Mutating a minibinder against a DUF86 domain-containing protein

The chemical problem at this site was to cover aromatic and aliphatic side chains that lay among charged ones. A binder had to bury the greasy groups while leaving the neighbouring acids and bases with either water or a suitable partner. The target was a DUF86 domain-containing protein from Cyanophyceae, and the binder was an 89-residue helical minibinder.

Target sequence: MRDSRVYIIHIRDCISRIEAYTAEGKSAFLGDTKTQDAVIRNLETLCESTQRLPEEWKAAHPETDWRRIADFRNFLAHQYLDVDLEIVWNVIENYLPDLKTTVEAIAQEFWNP

Starting binder: DEENEEEAERILEDLKDIYESLKDIFKDVDKDDKEIIDIFLDIFLNLDELARAVSNSSSSTITIKIIRLFGELFRMIIRLLRLLVERAQ

Folding the sequences together gives this model.
């Protein structure tokens, strides 16, 4: 059984990469398909890794809508409704900072000596 | 069978049309209005789940799930309309 701390590390890495890839702003993101692909893949990995966090850790943080994250992962992974880049950008801008805060709180509470 | 497959395809096209229309509206909403942004995201995610359920439907259990998802979608759209009216005042 994997140590759950590995999923926190994966989540942190994904967030850091997304922040780096989007540092030049919305117009740059919308104009570069390689950046778009990299961001979407890291978002999918990020969302999937949150599904592997212990339920006890997630239950301590109900301010994060963990079901919405799982639903968003499915939205990114499946092609029936094409993923709109405006939606992707909006998720990064409006939800990612809050998730980052929650992830750092989880790391401090359940793992930080 | 062919009749169920044809009906599913029609439903999927309707869901795609709804999605495209909502994306057009989403382009024009105030992106600083988090309450409206939250409901749009939830609507988009519900539409995705509904489209997947319709695409994979083959049993009565899946039919009940589809009906529930339409109910959820309808409630979310009503909430969105109320918010849009409130913001227009």
């Amino acid at each position: 059984m994997r140590d759950s701390r590995v999923y926190i590390i994966h989540i942190r890495d994904c967030i850091s990469r997304i922040e780096a890839y989007t540092a030049e702003g919305k117009s740059a993101f919308l104009g570069d398909t390689k950046t778009q692909d990299a961001v979407i893949r890291n978002l999918e990995t990020l969302c999937e890794s949150t599904q592997r966090l212990p339920e006890e850790w997630k239950a301590a943080h109900p301010e994060t809508d963990w079901r919405r994250i799982a639903d968003f992962r499915n939205f990114l992974a499946h092609q029936y409704l094409d993923v709109d880049l405006e939606i992707v950008w909006n998720v990064i801008e409006n939800y990612l900072p809050d998730l980052k805060t929650t992830v750092e709180a989880i790391a401090q509470e359940f793992w930080n000596p | 069978d062919e009749e169920n497959e044809e009906e599913a395809e029609r439903i999927l096209e309707d869901l795609k049309d709804i999605y495209e229309s909502l994306k057009d509206i989403f382009k024009d909403v105030d992106k600083d209005d988090k309450e409206i942004i939250d409901i749009f995201l939830d609507i988009f995610l519900n539409l995705d789940e509904l489209a997947r359920a319709v695409s994979n439907s083959s049993s009565s259990t899946i039919t009940i799930k589809i009906i529930r998802l339409f109910g959820e979608l309808f409630r979310m759209i009503i909430r969105l309309l109320r918010l849009l009216v409130e913001r227009a005042q």

All structures and effects here were computed, not measured, with each effect coming from a comparison of predicted interfaces.

At the start, binder helix 1 laid Y19 against target F75, L81 and D82, and F26 against target E86, I87 and N90. From helix 2, L41, F44 and L45 covered a patch that included target F72, F75, I87, V91 and Y95, while binder D42 formed a salt bridge with target R68. Mutations below are all in the binder, and each variant was compared with the template, meaning the best design up to that point.

K34N, in helix 2, was predicted to bind far worse. The lysine had only grazed target N94, Y95 and D98, and the shorter asparagine grazed just N94. Elsewhere, binder F26, L41 and R52 lost their packing on target N90, R68 and H78, respectively. Removing a positive charge near D98 may have mattered, but such light contacts hardly explained so large an effect.

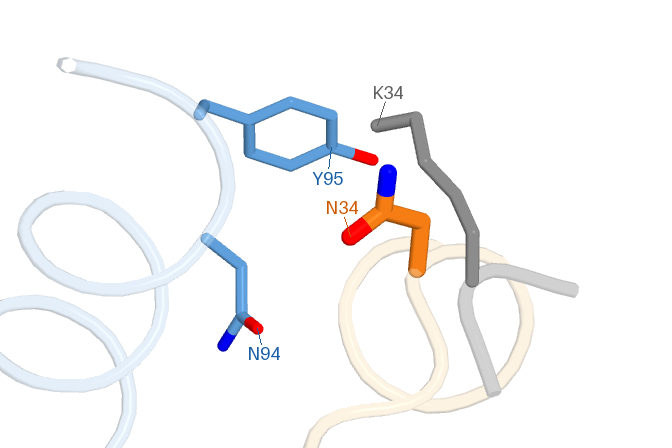
K34N near target N94 and Y95, with the old binder laid onto the new pose, the old side chain gray, the new one orange and target residues blue. Throughout, dashed lines are the polar contacts of just the one model drawn; some don't hold up in repeat predictions, and the text doesn't count them.

L12A with K34M was much less likely to bind, by the model. L12, in helix 1, had made no steady contact with the target, and the variant could not be placed with confidence. Alanine may have weakened the binder's own packing, and methionine again removed the charge at 34, but the two effects could not be separated.

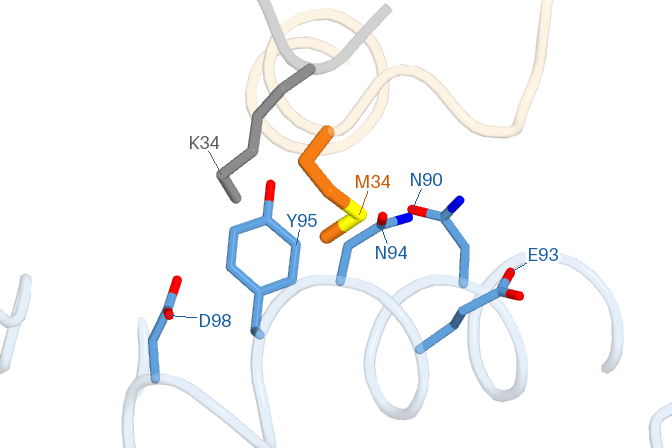
K34M near target N94, Y95 and D98, with the variant laid onto the template's pose.

K23F and L47F together were predicted to bind far worse. In helix 1, K23 had rested against target D84, and the phenylalanine also reached E86 and I87. Position 47, in helix 2, only brushed target L81 with either side chain. Meanwhile binder Y19 came off target F75, and binder F26 off target I87. The new ring at 23 may have competed for I87, and it offered no charge to the two acids.

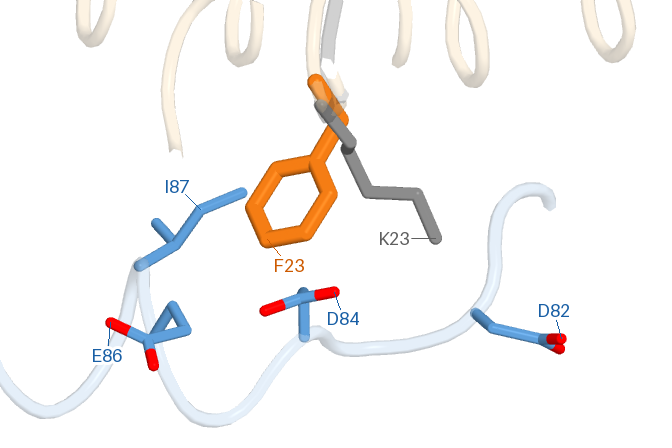
K23F beside target D82, D84, E86 and I87.

Y19N left the predicted binding about the same. Asparagine kept the contact with target L81 and the hydrogen bond to the backbone of target D82, but gave up the tyrosine's packing on F75 and D82. Binder L41 gained target F72, while binder F26 lost target N90, and some like charges drew closer. The ring seemed dispensable in this background, and the starting design remained the template.

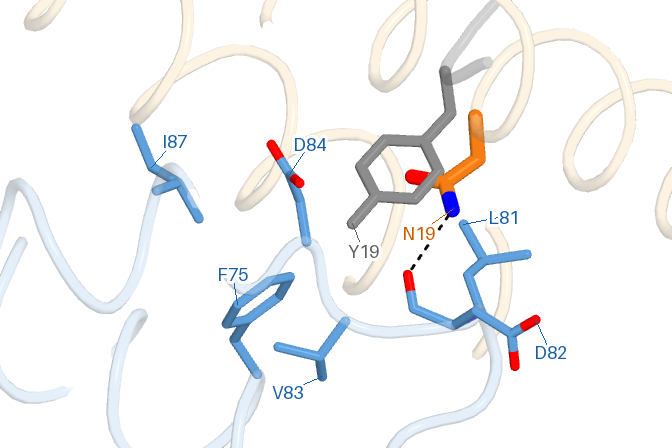
Y19N among target F75, L81, D82 and I87.

Combining D42E with L47F made the design much less likely to bind, by the model. The longer glutamate in helix 2 kept the salt bridge with target R68 and also packed against it, while binder L41 lost its own contact with that arginine. F47 again scarcely reached target L81. Keeping the charge pair was not enough, and new packing from binder K16 and F44 apparently did not compensate.

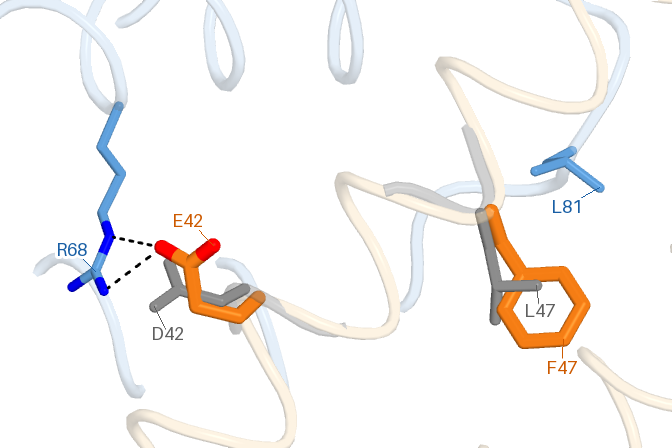
D42E and L47F with target R68 and L81.

K16V plus D48V was predicted to bind far worse. K16, in helix 1, had skimmed target Y80 and L81, and D48, in helix 2, had lain against target F75. The model found no reliable arrangement for the variant. Valine branches close to the backbone and is a modest helix former, which could have hurt at either position.

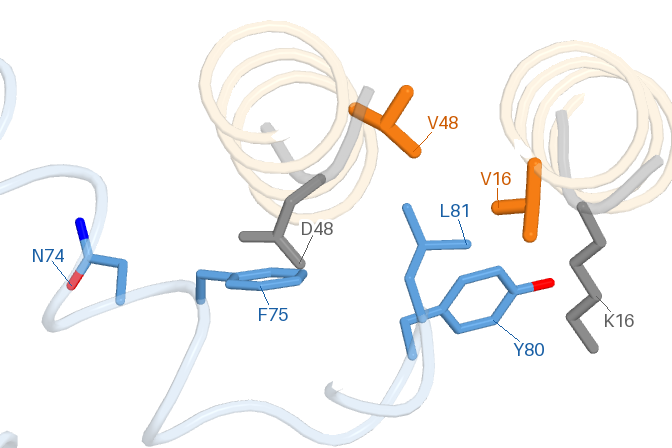
D48V and K16V near target F75, Y80 and L81, with the variant laid onto the template's pose.

With D42W and L45Y, the binder was also predicted to bind far worse, and its placement became uncertain. Tryptophan removed the acid that had paired with target R68. Tyrosine put a larger, polar-tipped ring where leucine had fitted against target D71, F72 and F75. Lost charge pairing and crowding were both plausible causes.

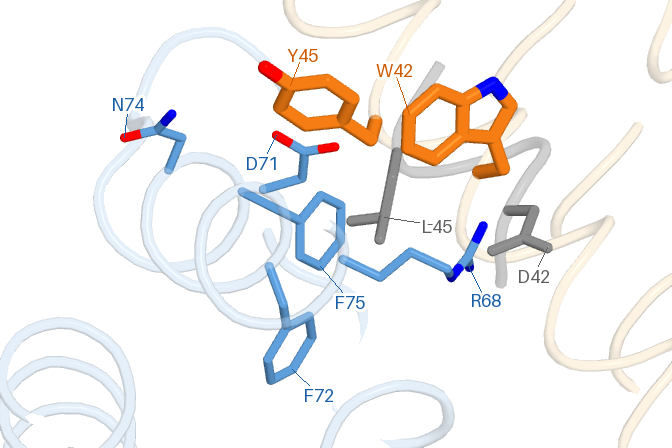
L45Y and D42W beside target R68, D71, F72 and F75.

L47F on its own was less likely to bind, by the model. The ring made no more of target L81 than leucine had. Binder K16 gained packing on L81 and binder K34 a salt bridge to target D98, but binder Y19 lost target F75, and binder E20 approached the like-charged target D82. The extra bulk may have shifted the helices. The earlier pairs containing L47F had fared worse still, suggesting that K23F and D42E added costs of their own.

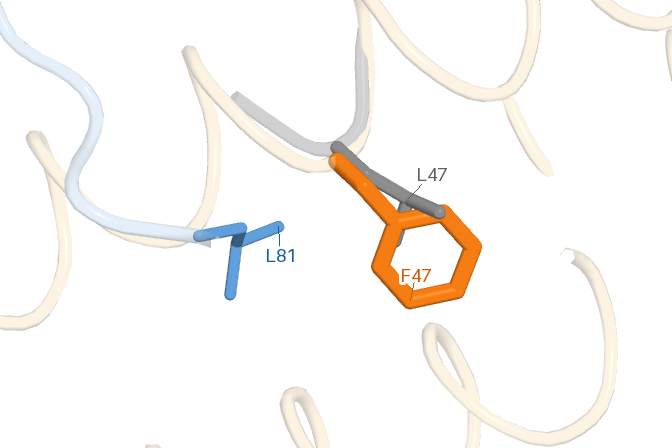
L47F next to target L81.

The pair D42N and L47E was predicted to bind far worse, with no dependable model of the complex. Asparagine kept aspartate's size but could not form a salt bridge with target R68. Glutamate put a charge at a formerly hydrophobic position with little target contact, perhaps unsettling the binder itself.

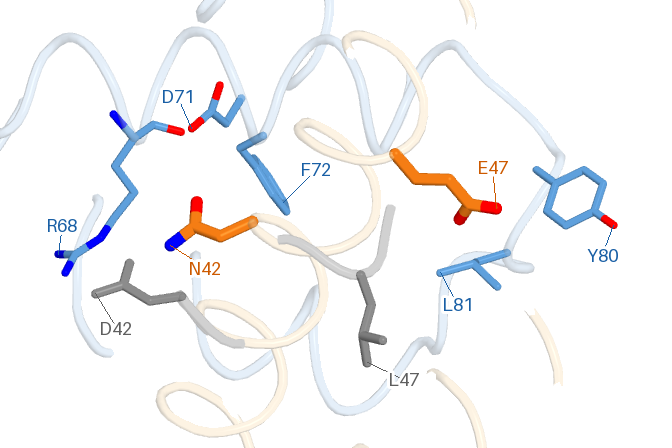
L47E and D42N near target R68, F72 and L81, with the variant laid onto the template's pose.

I37S, in helix 2, was predicted to bind better. Isoleucine had made only glancing contact with target N90, N94 and Y95, whereas serine came with a backbone hydrogen bond to Y95. Further backbone hydrogen bonds linked binder K31 to target N94 and binder D38 to target Y95, and binder Y19 now reached target I87. A small polar residue probably let the binder settle closer to this polar edge. The variant became the template.

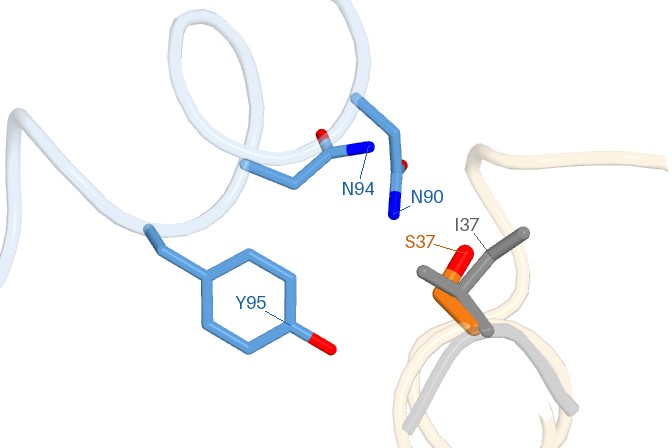
I37S beside target N90, N94 and Y95.

L45P with D48M was much less likely to bind, by the model, and could not be positioned reliably. Both original residues had touched target F75, and L45 had also covered target D71 and F72. Proline cannot donate the backbone hydrogen bond that a helix needs, so it was the likelier culprit, although methionine was not tested alone.

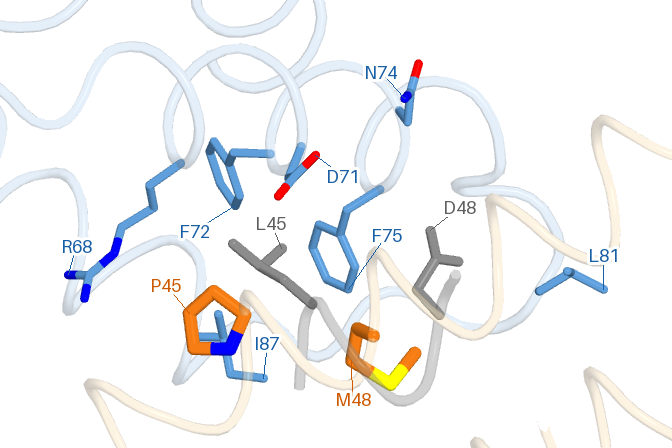
L45P and D48M near target D71, F72 and F75.

A51L and R52T, further along helix 2, were together predicted to bind worse. Leucine extended alanine's contact with target L81 to Y80. Threonine kept arginine's packing on target H78 and Y80 and added a hydrogen bond to H78. Binder D48 also engaged H78, and binder E49 paired with target R67. These added contacts did not account for the decline.

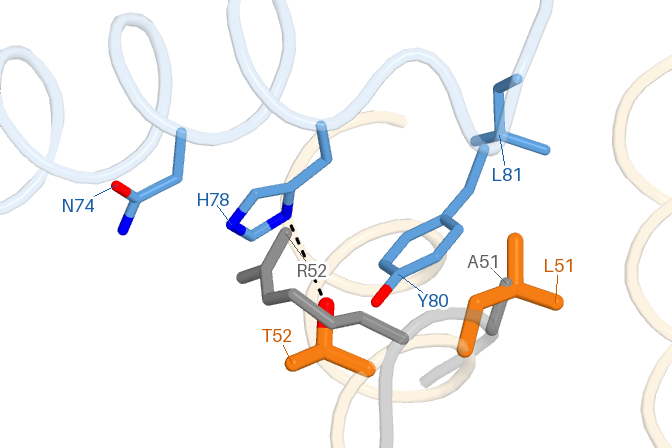
R52T and A51L with target H78, Y80 and L81.

Y19N, now on the template carrying I37S, was predicted to bind far worse. Asparagine again held target L81 and the backbone of target D82, but this time the lost packing included target I87 as well as F75 and D82. The backbone hydrogen bonds from binder K31 and S37 also disappeared. The ring had apparently become important to the new fit, so a mutation tolerated in one background was costly in the next.

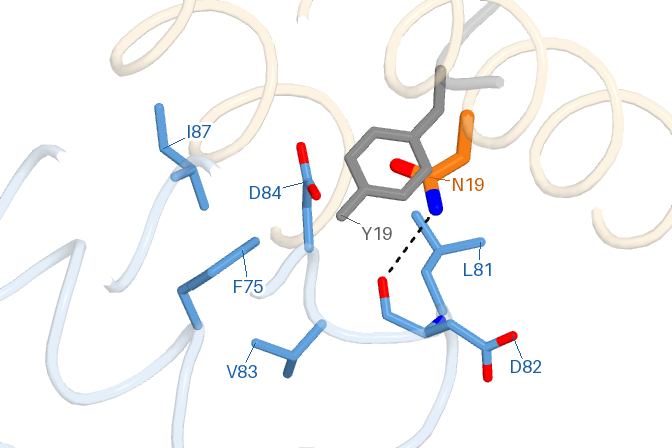
Y19N in the I37S background, among target F75, L81, D82 and I87.

F26W together with D48N was more likely to bind, by the model. Tryptophan covered target E86, I87 and N90 as phenylalanine had, with a broader ring. Asparagine stayed on target F75 and added L81, and a neutral amide should be easier to bury there than an acid. Binder K23, D38 and L45 gained packing on target I87, Y95 and R68, respectively. The backbone hydrogen bonds that had arrived with I37S were lost, and S37 bonded to target N90 instead. Neither mutation could be credited alone, and both went into the template.

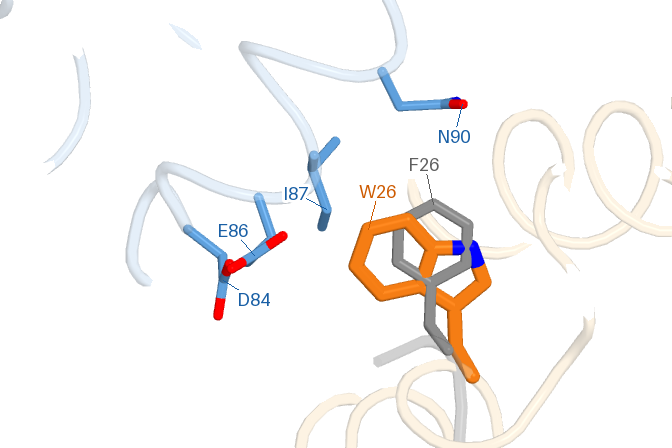
F26W against target E86, I87 and N90.

Y19N combined with S37M was predicted to bind far worse. Position 19 kept only its packing on target L81, losing even the hydrogen bond to target D82. Methionine gave up serine's hydrogen bond to target N90 and merely brushed Y95. Binder D38 picked up a salt bridge with target R68, while binder L45 lost that residue. The result fitted a preference for a ring at 19 and a small polar group at 37, without showing which mattered more.

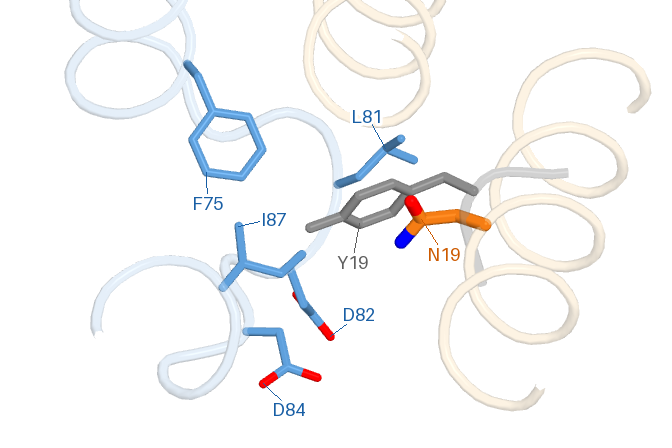
Y19N near target F75, L81, D82 and I87.

N48H with R75K was less likely to bind, by the model. Histidine kept target F75 and L81 and also reached N74 and Y80, but binder D38 lost its packing on target Y95. Binder position 75, in helix 3, had no steady target contact as either arginine or lysine. The larger ring may have tilted helix 2, though an effect of R75K within the binder could not be excluded.

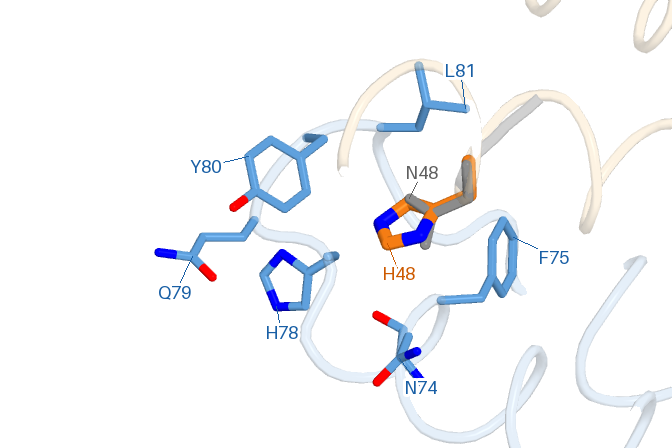
N48H among target N74, F75, Y80 and L81.

The best design overall carried F26W, I37S and D48N. It was predicted to bind far better than the starting binder, and its interface was modelled with confidence.

Final binder: DEENEEEAERILEDLKDIYESLKDIWKDVDKDDKEISDIFLDIFLNLNELARAVSNSSSSTITIKIIRLFGELFRMIIRLLRLLVERAQ

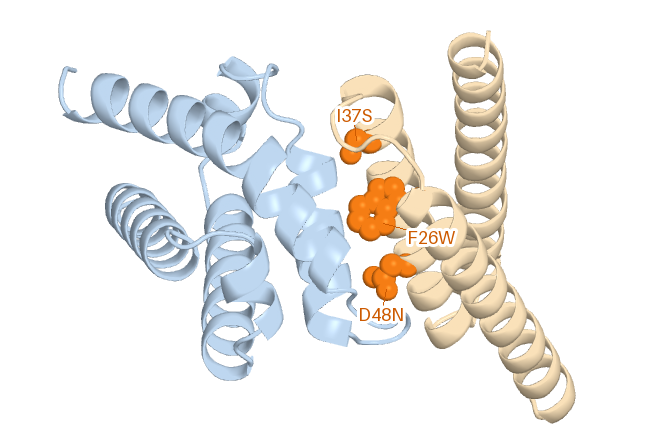
The whole final complex, with the target pale blue, the binder pale orange and side chains that differ from the start as orange spheres.

The predictions favored a binder with aromatic side chains on helix 1, Y19 over target F75, L81 and I87 and W26 over target E86, I87 and N90. On helix 2, hydrophobic L41, F44 and L45 covered the patch formed by target F72, F75, I87, V91 and Y95. Around these, the favored design had a small polar residue at binder position 37 and a compact neutral amide at 48, and kept salt bridges from binder D42 to target R68 and from binder K23 to target D84. Several of these preferences rested only on paired mutations.

The predictions argued against replacing K34, putting phenylalanine at 47, or shrinking Y19 once S37 was present. Variants with proline or tyrosine at 45, or any tested replacement for D42, also fared poorly, though always alongside another mutation. Extra contacts from a larger side chain were no guarantee of better predicted binding, and often came with a loss elsewhere in the interface.